The target was Immunity protein 22 from Streptomyces.

Target sequence: MGYWGYYVVGRADRPLAELAALSGAPGMTLRQETPGGWQIWEYPGGEGDVGNMLELAHQTGEPALFGYVMDSECAVIEAAGPESGAWAACIGREAMARRLGAGEDVSLDDYFLQPRDAAERAVAWAAEAGHTVTAEALLGVFDTDPDSLAENHFFQLLDGLGVVPL

Starting minibinder: SLSAEEKFEKEVEEKTKRFTKLVRKYVKENPEKGISEEDVQENLEFIKSALEAGGAPNYLVSFLKFMRKFD

In silico complex, binder last:
């Protein structure tokens, strides 16, 4: 059985779990803090609701995102910058399409940005955090299904955004 | 302004329609799961209320959790 749960990512002077935007997810655990002030919080199982990344970005004044990982096969990404706005993408598009029953009458593109568009929004997201990255460096995370664990792809995304350098 | 509010309301309506389509498709394709109209309406009302609260939780995640509930 693979991993199910949220990773919530933001930058703030106080623990993200104390912010009103995340009040729907009590009991998150801090996985990591970086020297750059980034916090990665875990919410395994994900029974609660981590809320709105645009609201989190507003409350912190910094870009924010979550990944909701499903069975280590795919993930929903919701991200927002205070200026660049909110966007959604996925990791594991083939696995996600199977879960949604995507076909003629339901398309992933109705719910998620296409990989190139997601990579470009991710560049703007990173720029709001003061990180200079390229869409080319991010594209593979969005357009290639994970060979192993979707959460590994999620942390590759955080590395590409300059949040958790590997 | 009224223009910003009108854009937001239109976005909520559009996203609600998209998630209604997903929920209804799932119910139609899985008649053996016995998903009631009450289950459907509760999920859709939750999604709409969350959207109206200002871009609340990822609405696809709510649908994906709904599907998992009936697995």
């Amino acid at each position: 059985m693979g991993y199910w749960g949220y990773y919530v990512v933001g930058r703030a002077d106080r623990p993200l779990a104390e912010l009103a935007a995340l009040s729907g997810a009590p009991g998150m655990t801090l996985r990591q803090e970086t020297p750059g002030g980034w916090q990665i919080w875990e919410y395994p199982g994900g029974e609660g609701d981590v809320g709105n990344m645009l609201e989190l970005a507003h409350q912190t004044g910094e870009p924010a995102l979550f990944g909701y990982v499903m069975d280590s096969e795919c993930a929903v990404i919701e991200a927002a910058g205070p200026e660049s706005g909110a966007w959604a993408a996925c990791i594991g598009r083939e696995a996600m399409a199977r879960r949604l029953g995507a076909g003629e009458d339901v398309s992933l593109d109705d719910y998620f940005l296409q990989p190139r568009d997601a990579a470009e929004r991710a560049v703007a997201w990173a720029a709001e955090a003061g990180h200079t990255v390229t869409a080319e460096a991010l594209l593979g995370v969005f357009d290639t299904d994970p060979d192993s664990l979707a959460e590994n792809h999620f942390f590759q995304l955080l590395d590409g955004l300059g949040v958790v350098p590997l | 302004s009224l223009s910003a509010e009108e854009k937001f309301e239109k976005e909520v309506e559009e996203k609600t329609k998209r998630f209604t389509k997903l929920v209804r498709k799932y119910v139609k394709e899985n008649p053996e799961k016995g998903i009631s109209e009450e289950d459907v309406q509760e999920n859709l009302e939750f999604i709409k209320s969350a959207l109206e609260a200002g871009g609340a939780p990822n609405y696809l995640v709510s649908f994906l959790k709904f599907m998992r509930k009936f697995d």

All structures and outcomes here were computed from predicted models of the binding interface, not measured.

## Design 1: R18K+R68K

Both edits swapped a binder arginine for lysine. Arg18, in helix 1, had hydrogen-bonded to the backbone of target Asp110 and contacted Tyr111, while Arg68, in helix 3, lay against target Trp4.

In this variant, predicted binding was about as strong as in the starting design, which remained the current lead. The lysines kept those contacts, suggesting that either long, positively charged side chain could serve.

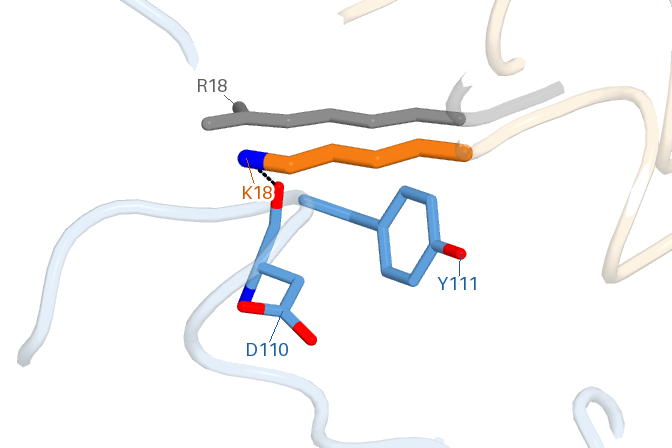
R18K beside target Asp110 and Tyr111, with the old side chain in gray, the new one in orange and target residues in blue. Throughout, dashed lines are the polar contacts of just the one model drawn; only those that persist from model to model count as bonds in the text.

## Design 2: L60I

Binder Leu60, in helix 3, sat against a hydrophobic patch formed by target Leu100, Tyr111 and Phe112.

With isoleucine there, predicted affinity showed a large improvement, and this design became the current lead. Ile60 kept the aromatic partners and let go of target Leu100. Branching closer to the backbone may have fitted the patch better, though the contacts alone did not explain so large a gain.

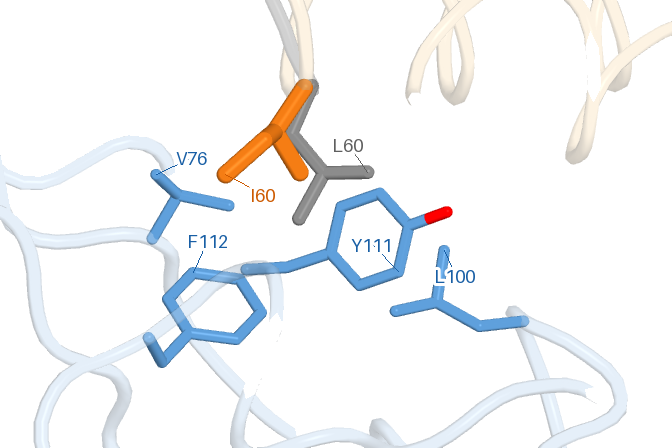
L60I among target Val76, Leu100, Tyr111 and Phe112.

## Design 3: P57A+L64F

Binder Pro57, in the loop before helix 3, had touched target Asp49. Leu64, within that helix, rested on target Met70 and Leu100.

Together, the edits improved modelled binding and joined L60I in the current lead. Phe64 kept the leucine's partners and reached target Val76, Met96 and Arg99. Ala57 met target Glu78 and Ala88, and new hydrogen bonds ran from the binder's backbone at Ala56 and Ala57 to target Glu78, and at Ala53 to target Asn52. The ring probably filled a hydrophobic hollow, while alanine offered the backbone NH that proline lacks. Neither edit was tested alone.

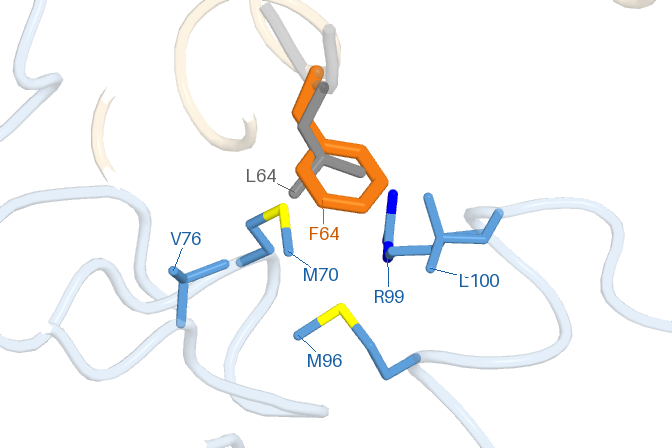
L64F among target Met70, Val76, Met96, Arg99 and Leu100.

## Design 4: K65R

Binder Lys65, in helix 3, lay along target Tyr6 and Tyr68, hydrogen-bonding to Tyr6 and the backbones of Gly46 and Gly48.

The computed verdict on arginine was neutral for binding, so lysine stayed. Arg65 left the tyrosines for target Glu47, Gly48 and Asp49, bonding to the Glu47 backbone. One polar network apparently made up for the other.

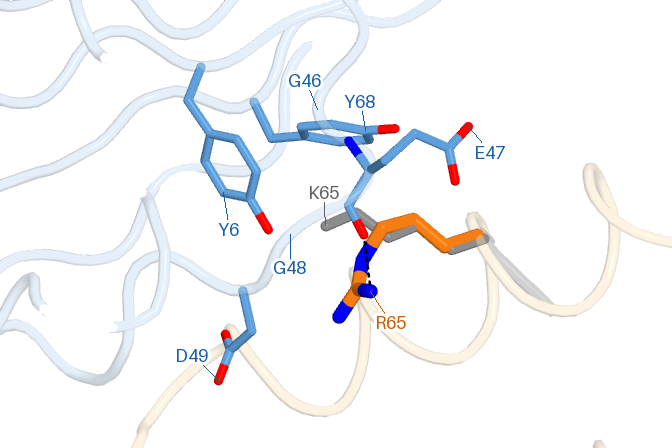
K65R near target Tyr6, Tyr68 and the loop from Gly46 to Asp49.

## Design 5: A56E+N58M

In the binder's loop, Ala56 touched target Glu78, Ala86 and Trp87. Binder Asn58, at the start of helix 3, hydrogen-bonded to the backbone of target Gly51 and leaned on Phe66.

This variant was predicted to bind more weakly than the current lead. Met58 lost both the Gly51 bond and the Phe66 contact, while Glu56 kept alanine's contacts but brought a negative charge near target Glu78. Either could have been responsible.

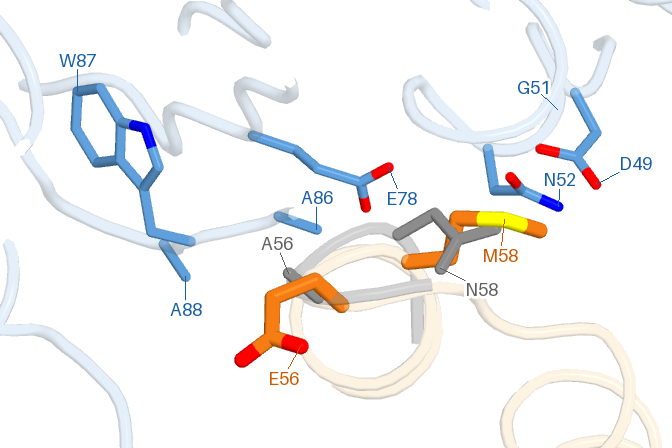
A56E+N58M with nearby target residues, including Asp49, Gly51, Glu78 and Trp87.

## Design 6: R18Y+N58Y

Tyrosines replaced binder Arg18 and Asn58, which had hydrogen-bonded to the target backbone at Asp110 and Gly51, respectively.

Expected affinity declined from that of the current lead. Both rings stayed against those neighbors, but neither reproduced the bond. Added bulk seemed a poor substitute for a well-placed hydrogen bond donor, although the cost could not be split between the edits.

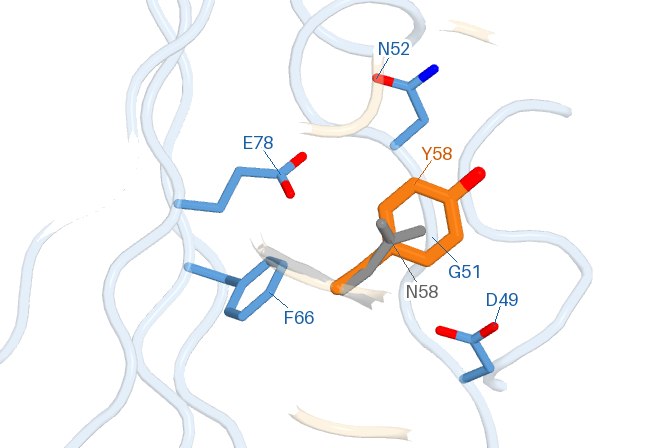
N58Y among target Asp49, Gly51, Asn52, Phe66 and Glu78.

## Design 7: N58Q

This edit kept the amide of binder Asn58, the partner of target Gly51 and Phe66, but lengthened the side chain by one carbon.

That worsened predicted binding. Gln58 gave up both partners and hydrogen-bonded to target Asp49 instead. Because it was the only edit, it suggested that reach mattered here as well as polarity.

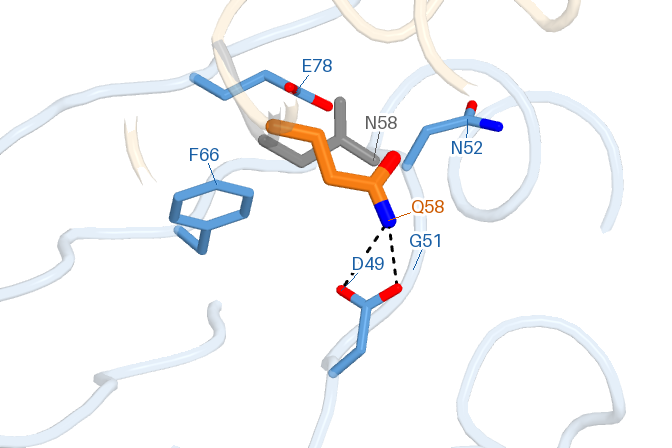
N58Q among target Asp49, Gly51, Asn52, Phe66 and Glu78.

## Design 8: R18Y+G55S

Binder Arg18 had contacted target Asp110 and Tyr111, whereas Gly55, in the binder's loop, only grazed target Asn52 and Glu78.

The pair came out as destabilizing for the modelled complex. Ser55 gained a hydrogen bond to target Glu78, but Tyr18 lost hold of Asp110, and binder Leu22 slipped off target Tyr111. Those losses may have outweighed the new bond, or the loop may have needed glycine's flexibility.

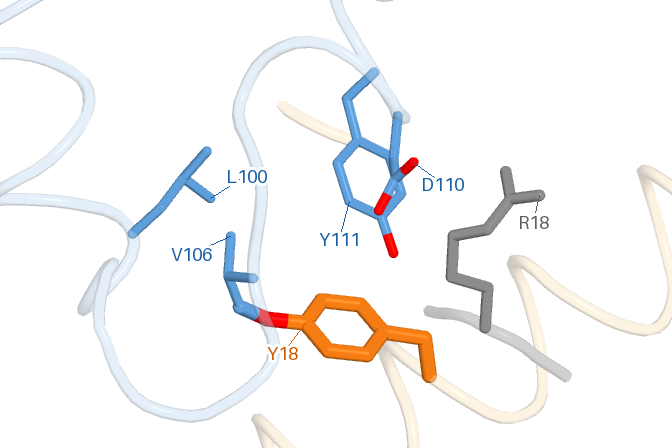
R18Y near target Leu100, Val106, Asp110 and Tyr111.

## Design 9: L22Y+A56D

Binder Leu22, in helix 1, nestled among target Leu100, Val106 and Tyr111. Binder Ala56 lay against target Glu78, Ala86 and Trp87.

In this variant, predicted binding was far weaker than in the current lead. Tyr22 retained only target Val106, and binder Arg18 lost its bond to target Asp110. Asp56 kept alanine's contacts, placing an acid beside target Glu78. A poorly fitting ring and charge repulsion were both plausible causes.

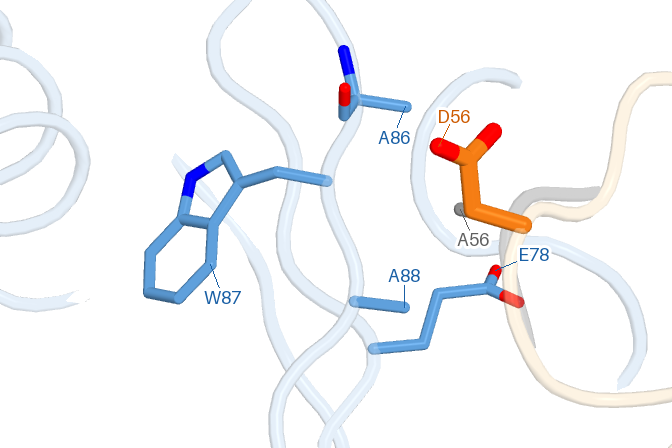
A56D beside target Glu78, Ala86, Trp87 and Ala88.

## Design 10: V61N

Binder Val61, in helix 3, occupied a pocket lined by target Tyr6, Phe66, Tyr68 and Val76.

With asparagine there, computed affinity fell far below that of the current lead. Asn61 hydrogen-bonded to target Tyr6 but lost Val76. Burying an amide means stripping away its water, a cost this largely aromatic pocket probably could not repay.

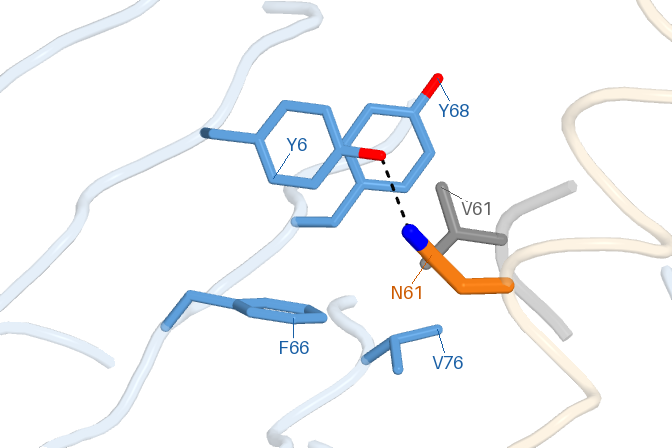
V61N among target Tyr6, Phe66, Tyr68 and Val76.

## Design 11: L22K+R68W

Lysine replaced binder Leu22, which touched target Leu100, Val106 and Tyr111, and tryptophan replaced binder Arg68, which touched target Trp4.

The combination greatly worsened predicted binding. Lys22 bonded to the backbone of target Leu100 but left Val106 and Tyr111, and Trp68 found no lasting partner. Lost packing at both sites likely contributed.

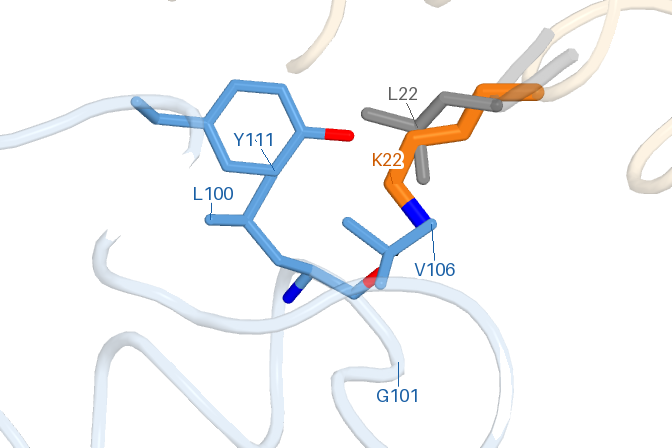
L22K near target Leu100, Gly101, Val106 and Tyr111.

## Design 12: L22K+R68I

Binder Leu22 again became lysine at its hydrophobic patch, while Arg68, the neighbor of target Trp4, became isoleucine.

The predicted effect was destabilizing relative to the current lead, though less severely than in the previous design. Lys22 behaved as before, but Ile68 stayed on target Trp4, which may explain the milder loss. The remaining penalty plausibly came from putting a charge in leucine's place.

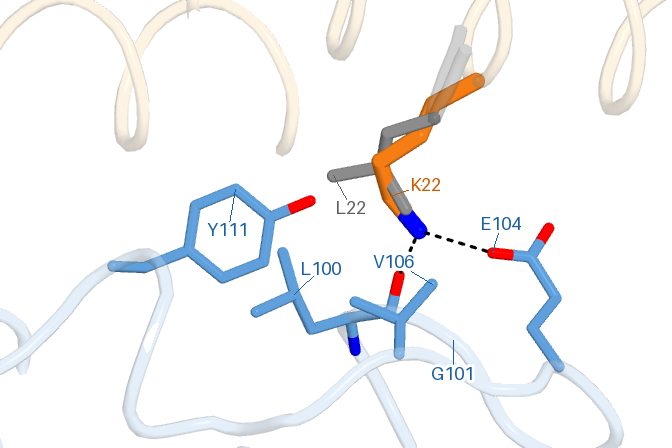
L22K near target Leu100, Gly101, Glu104, Val106 and Tyr111.

## Design 13: F63V+F64W

In the binder's helix 3, Phe63 rested on target Leu100, and Phe64 fitted among target Met70, Val76, Met96, Arg99 and Leu100.

This variant's modelled hold on the target was far weaker than the current lead's. Val63 made no consistent contact, and Trp64, despite its size, lost target Val76 and Met96. Valine may have been too short, tryptophan too wide to seat fully, or both.

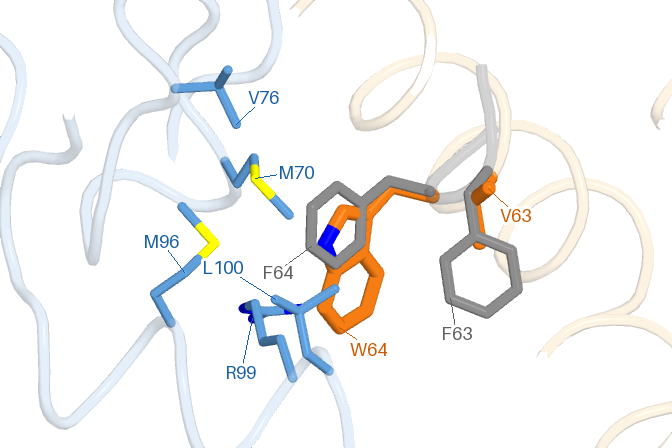
F63V+F64W with target Met70, Val76, Met96, Arg99 and Leu100.

## Design 14: M67G

Binder Met67, in helix 3, only brushed target Arg99.

With glycine there, predicted affinity dropped below that of the current lead. Gly67 had no stable contact with the target, but there had been little to lose. Glycine favors helices poorly, so it may have loosened the one carrying much of the interface.

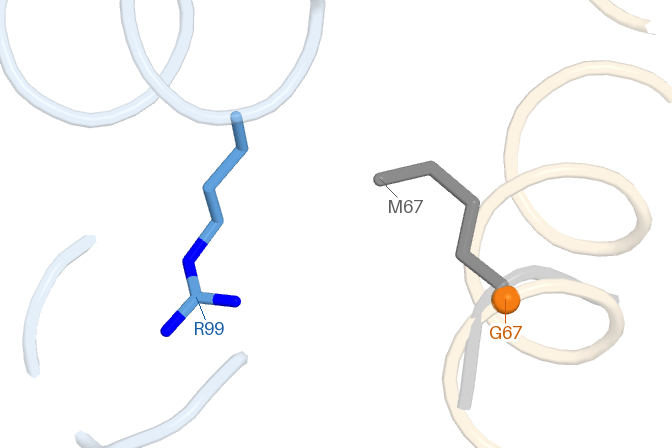
M67G beside target Arg99.

## Design 15: V61W

The largest side chain replaced binder Val61 in the pocket of target Tyr6, Phe66, Tyr68 and Val76.

The edit sharply worsened expected binding. Trp61 kept those neighbors and added target Asp49 and Glu78, but binder Ala53 and Ala56 lost their backbone bonds to the target. The ring probably overfilled the pocket and displaced the nearby loop.

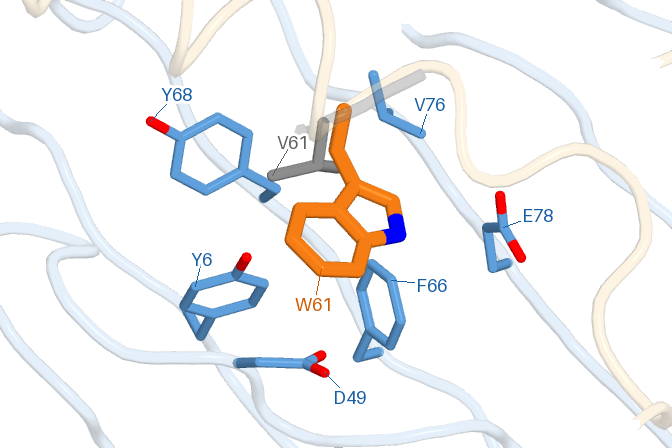
V61W among target Tyr6, Asp49, Phe66, Tyr68, Val76 and Glu78.

## Design 16: A57T

In the binder's loop, Ala57 touched target Ala88 and bonded through its backbone to target Glu78.

The computed verdict on threonine was destabilizing for binding. Thr57 traded those contacts for a hydrogen bond to target Asp49, and contacts shifted as far away as the binder's helix 1. Its branched side chain may not have fitted where alanine had.

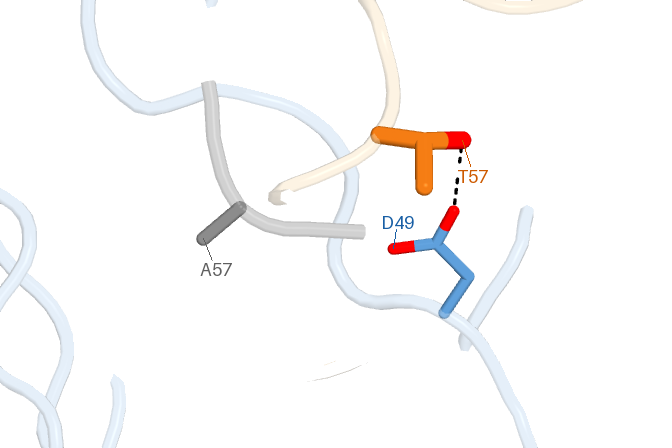
A57T beside target Asp49, with the old binder laid onto the new pose.

## Design 17: A53Y

Binder Ala53, in helix 2, hydrogen-bonded through its backbone to target Asn52.

In the tyrosine variant, predicted binding was weaker than in the current lead. Tyr53 lost the bond and merely skimmed target Asn52, suggesting that a small side chain had let the backbone come close.

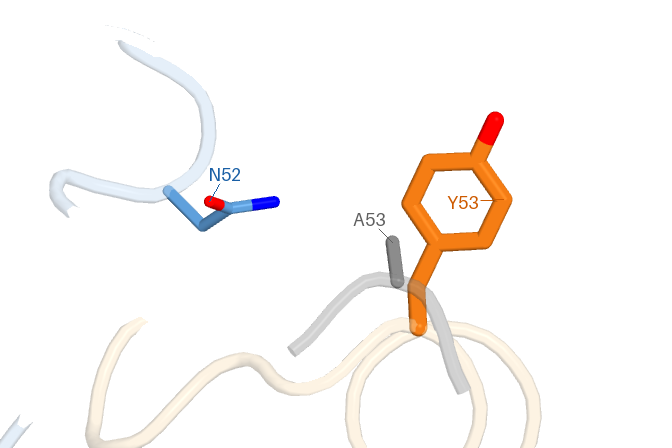
A53Y beside target Asn52.

## Design 18: A56V

Valine added nonpolar bulk at binder Ala56, next to target Glu78, Ala86 and Trp87.

Predicted affinity showed no real departure from the current lead, so alanine stayed. Val56 kept the existing contacts and reached target Ala88, while binder Arg18 lost its bond to target Asp110. The site seemed to have room for a slightly larger uncharged residue.

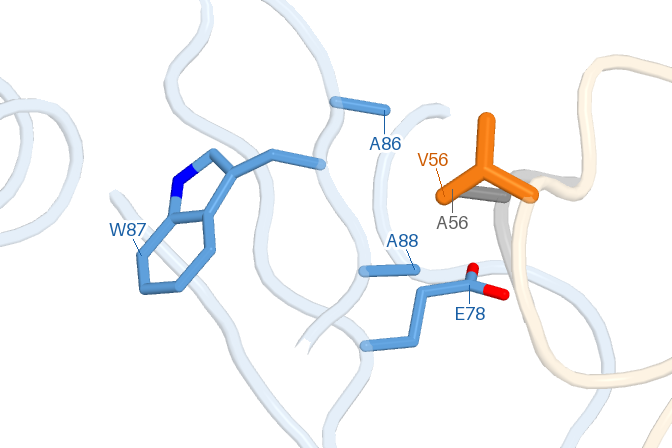
A56V beside target Glu78, Ala86, Trp87 and Ala88.

## Design 19: F19M

Binder Phe19, in helix 1, lay against target Tyr111.

Methionine there improved modelled binding, making this design the current lead. Met19 touched the same tyrosine, so the contacts offered no explanation. Its flexible chain may have settled against the ring more comfortably.

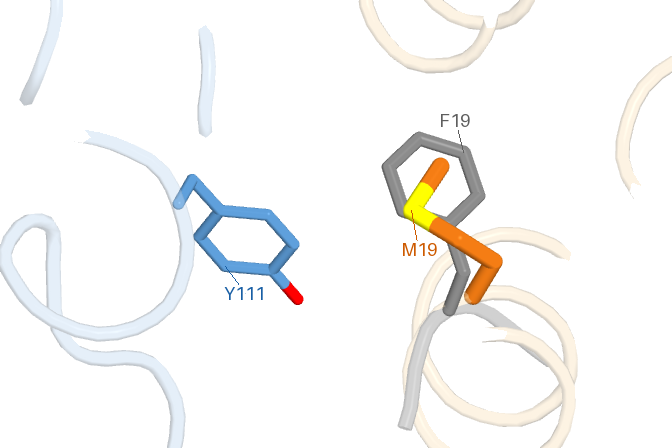
F19M beside target Tyr111.

## What the predictions favor

The best design overall carried F19M+P57A+L60I+L64F. Its interface was modelled with confidence, and it was predicted to bind far better than the start.

Final sequence: SLSAEEKFEKEVEEKTKRMTKLVRKYVKENPEKGISEEDVQENLEFIKSALEAGGAANYIVSFFKFMRKFD

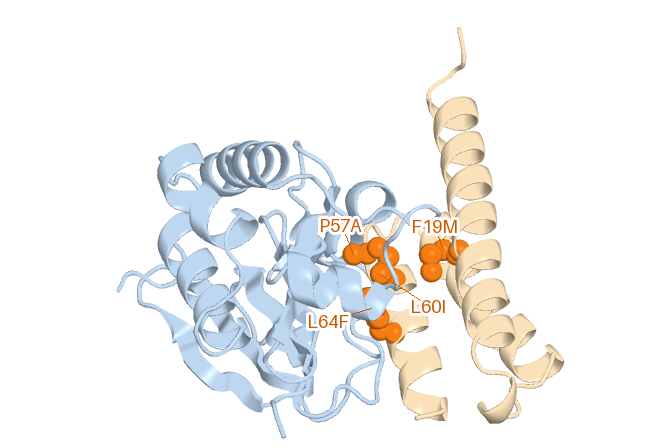
The final complex, with the target in pale blue, the binder in pale orange and side chains that differ from the start as orange spheres.

The predictions favor a closely fitted hydrophobic face on the binder's helix 3: Ile60 against target Tyr111 and Phe112, compact Val61 among target Phe66, Tyr68 and Val76, Phe63 on target Leu100, and Phe64 reaching target Met70 and Met96. Binder helix 1 supports it with nonpolar Met19 and Leu22 around target Tyr111.

Around that core, they favor hydrogen bonds involving backbone atoms. Binder Asn58 has the reach for target Gly51, and small residues at binder positions 53, 56 and 57 appear to let the main chain meet target Asn52 and Glu78. Lysine and arginine look about equally suitable at binder positions 18, 65 and 68.

They argue against a polar or oversized residue at binder position 61, a longer one at 58, added bulk at 53 or 57, and glycine at 67. Acids at 56, tyrosine at 18, lysine or tyrosine at 22, valine at 63 and tryptophan at 64 or 68 also look unfavorable, though these appeared only in paired edits. For this target, a side chain's fit seems a better guide to predicted binding than how many neighbors it touches.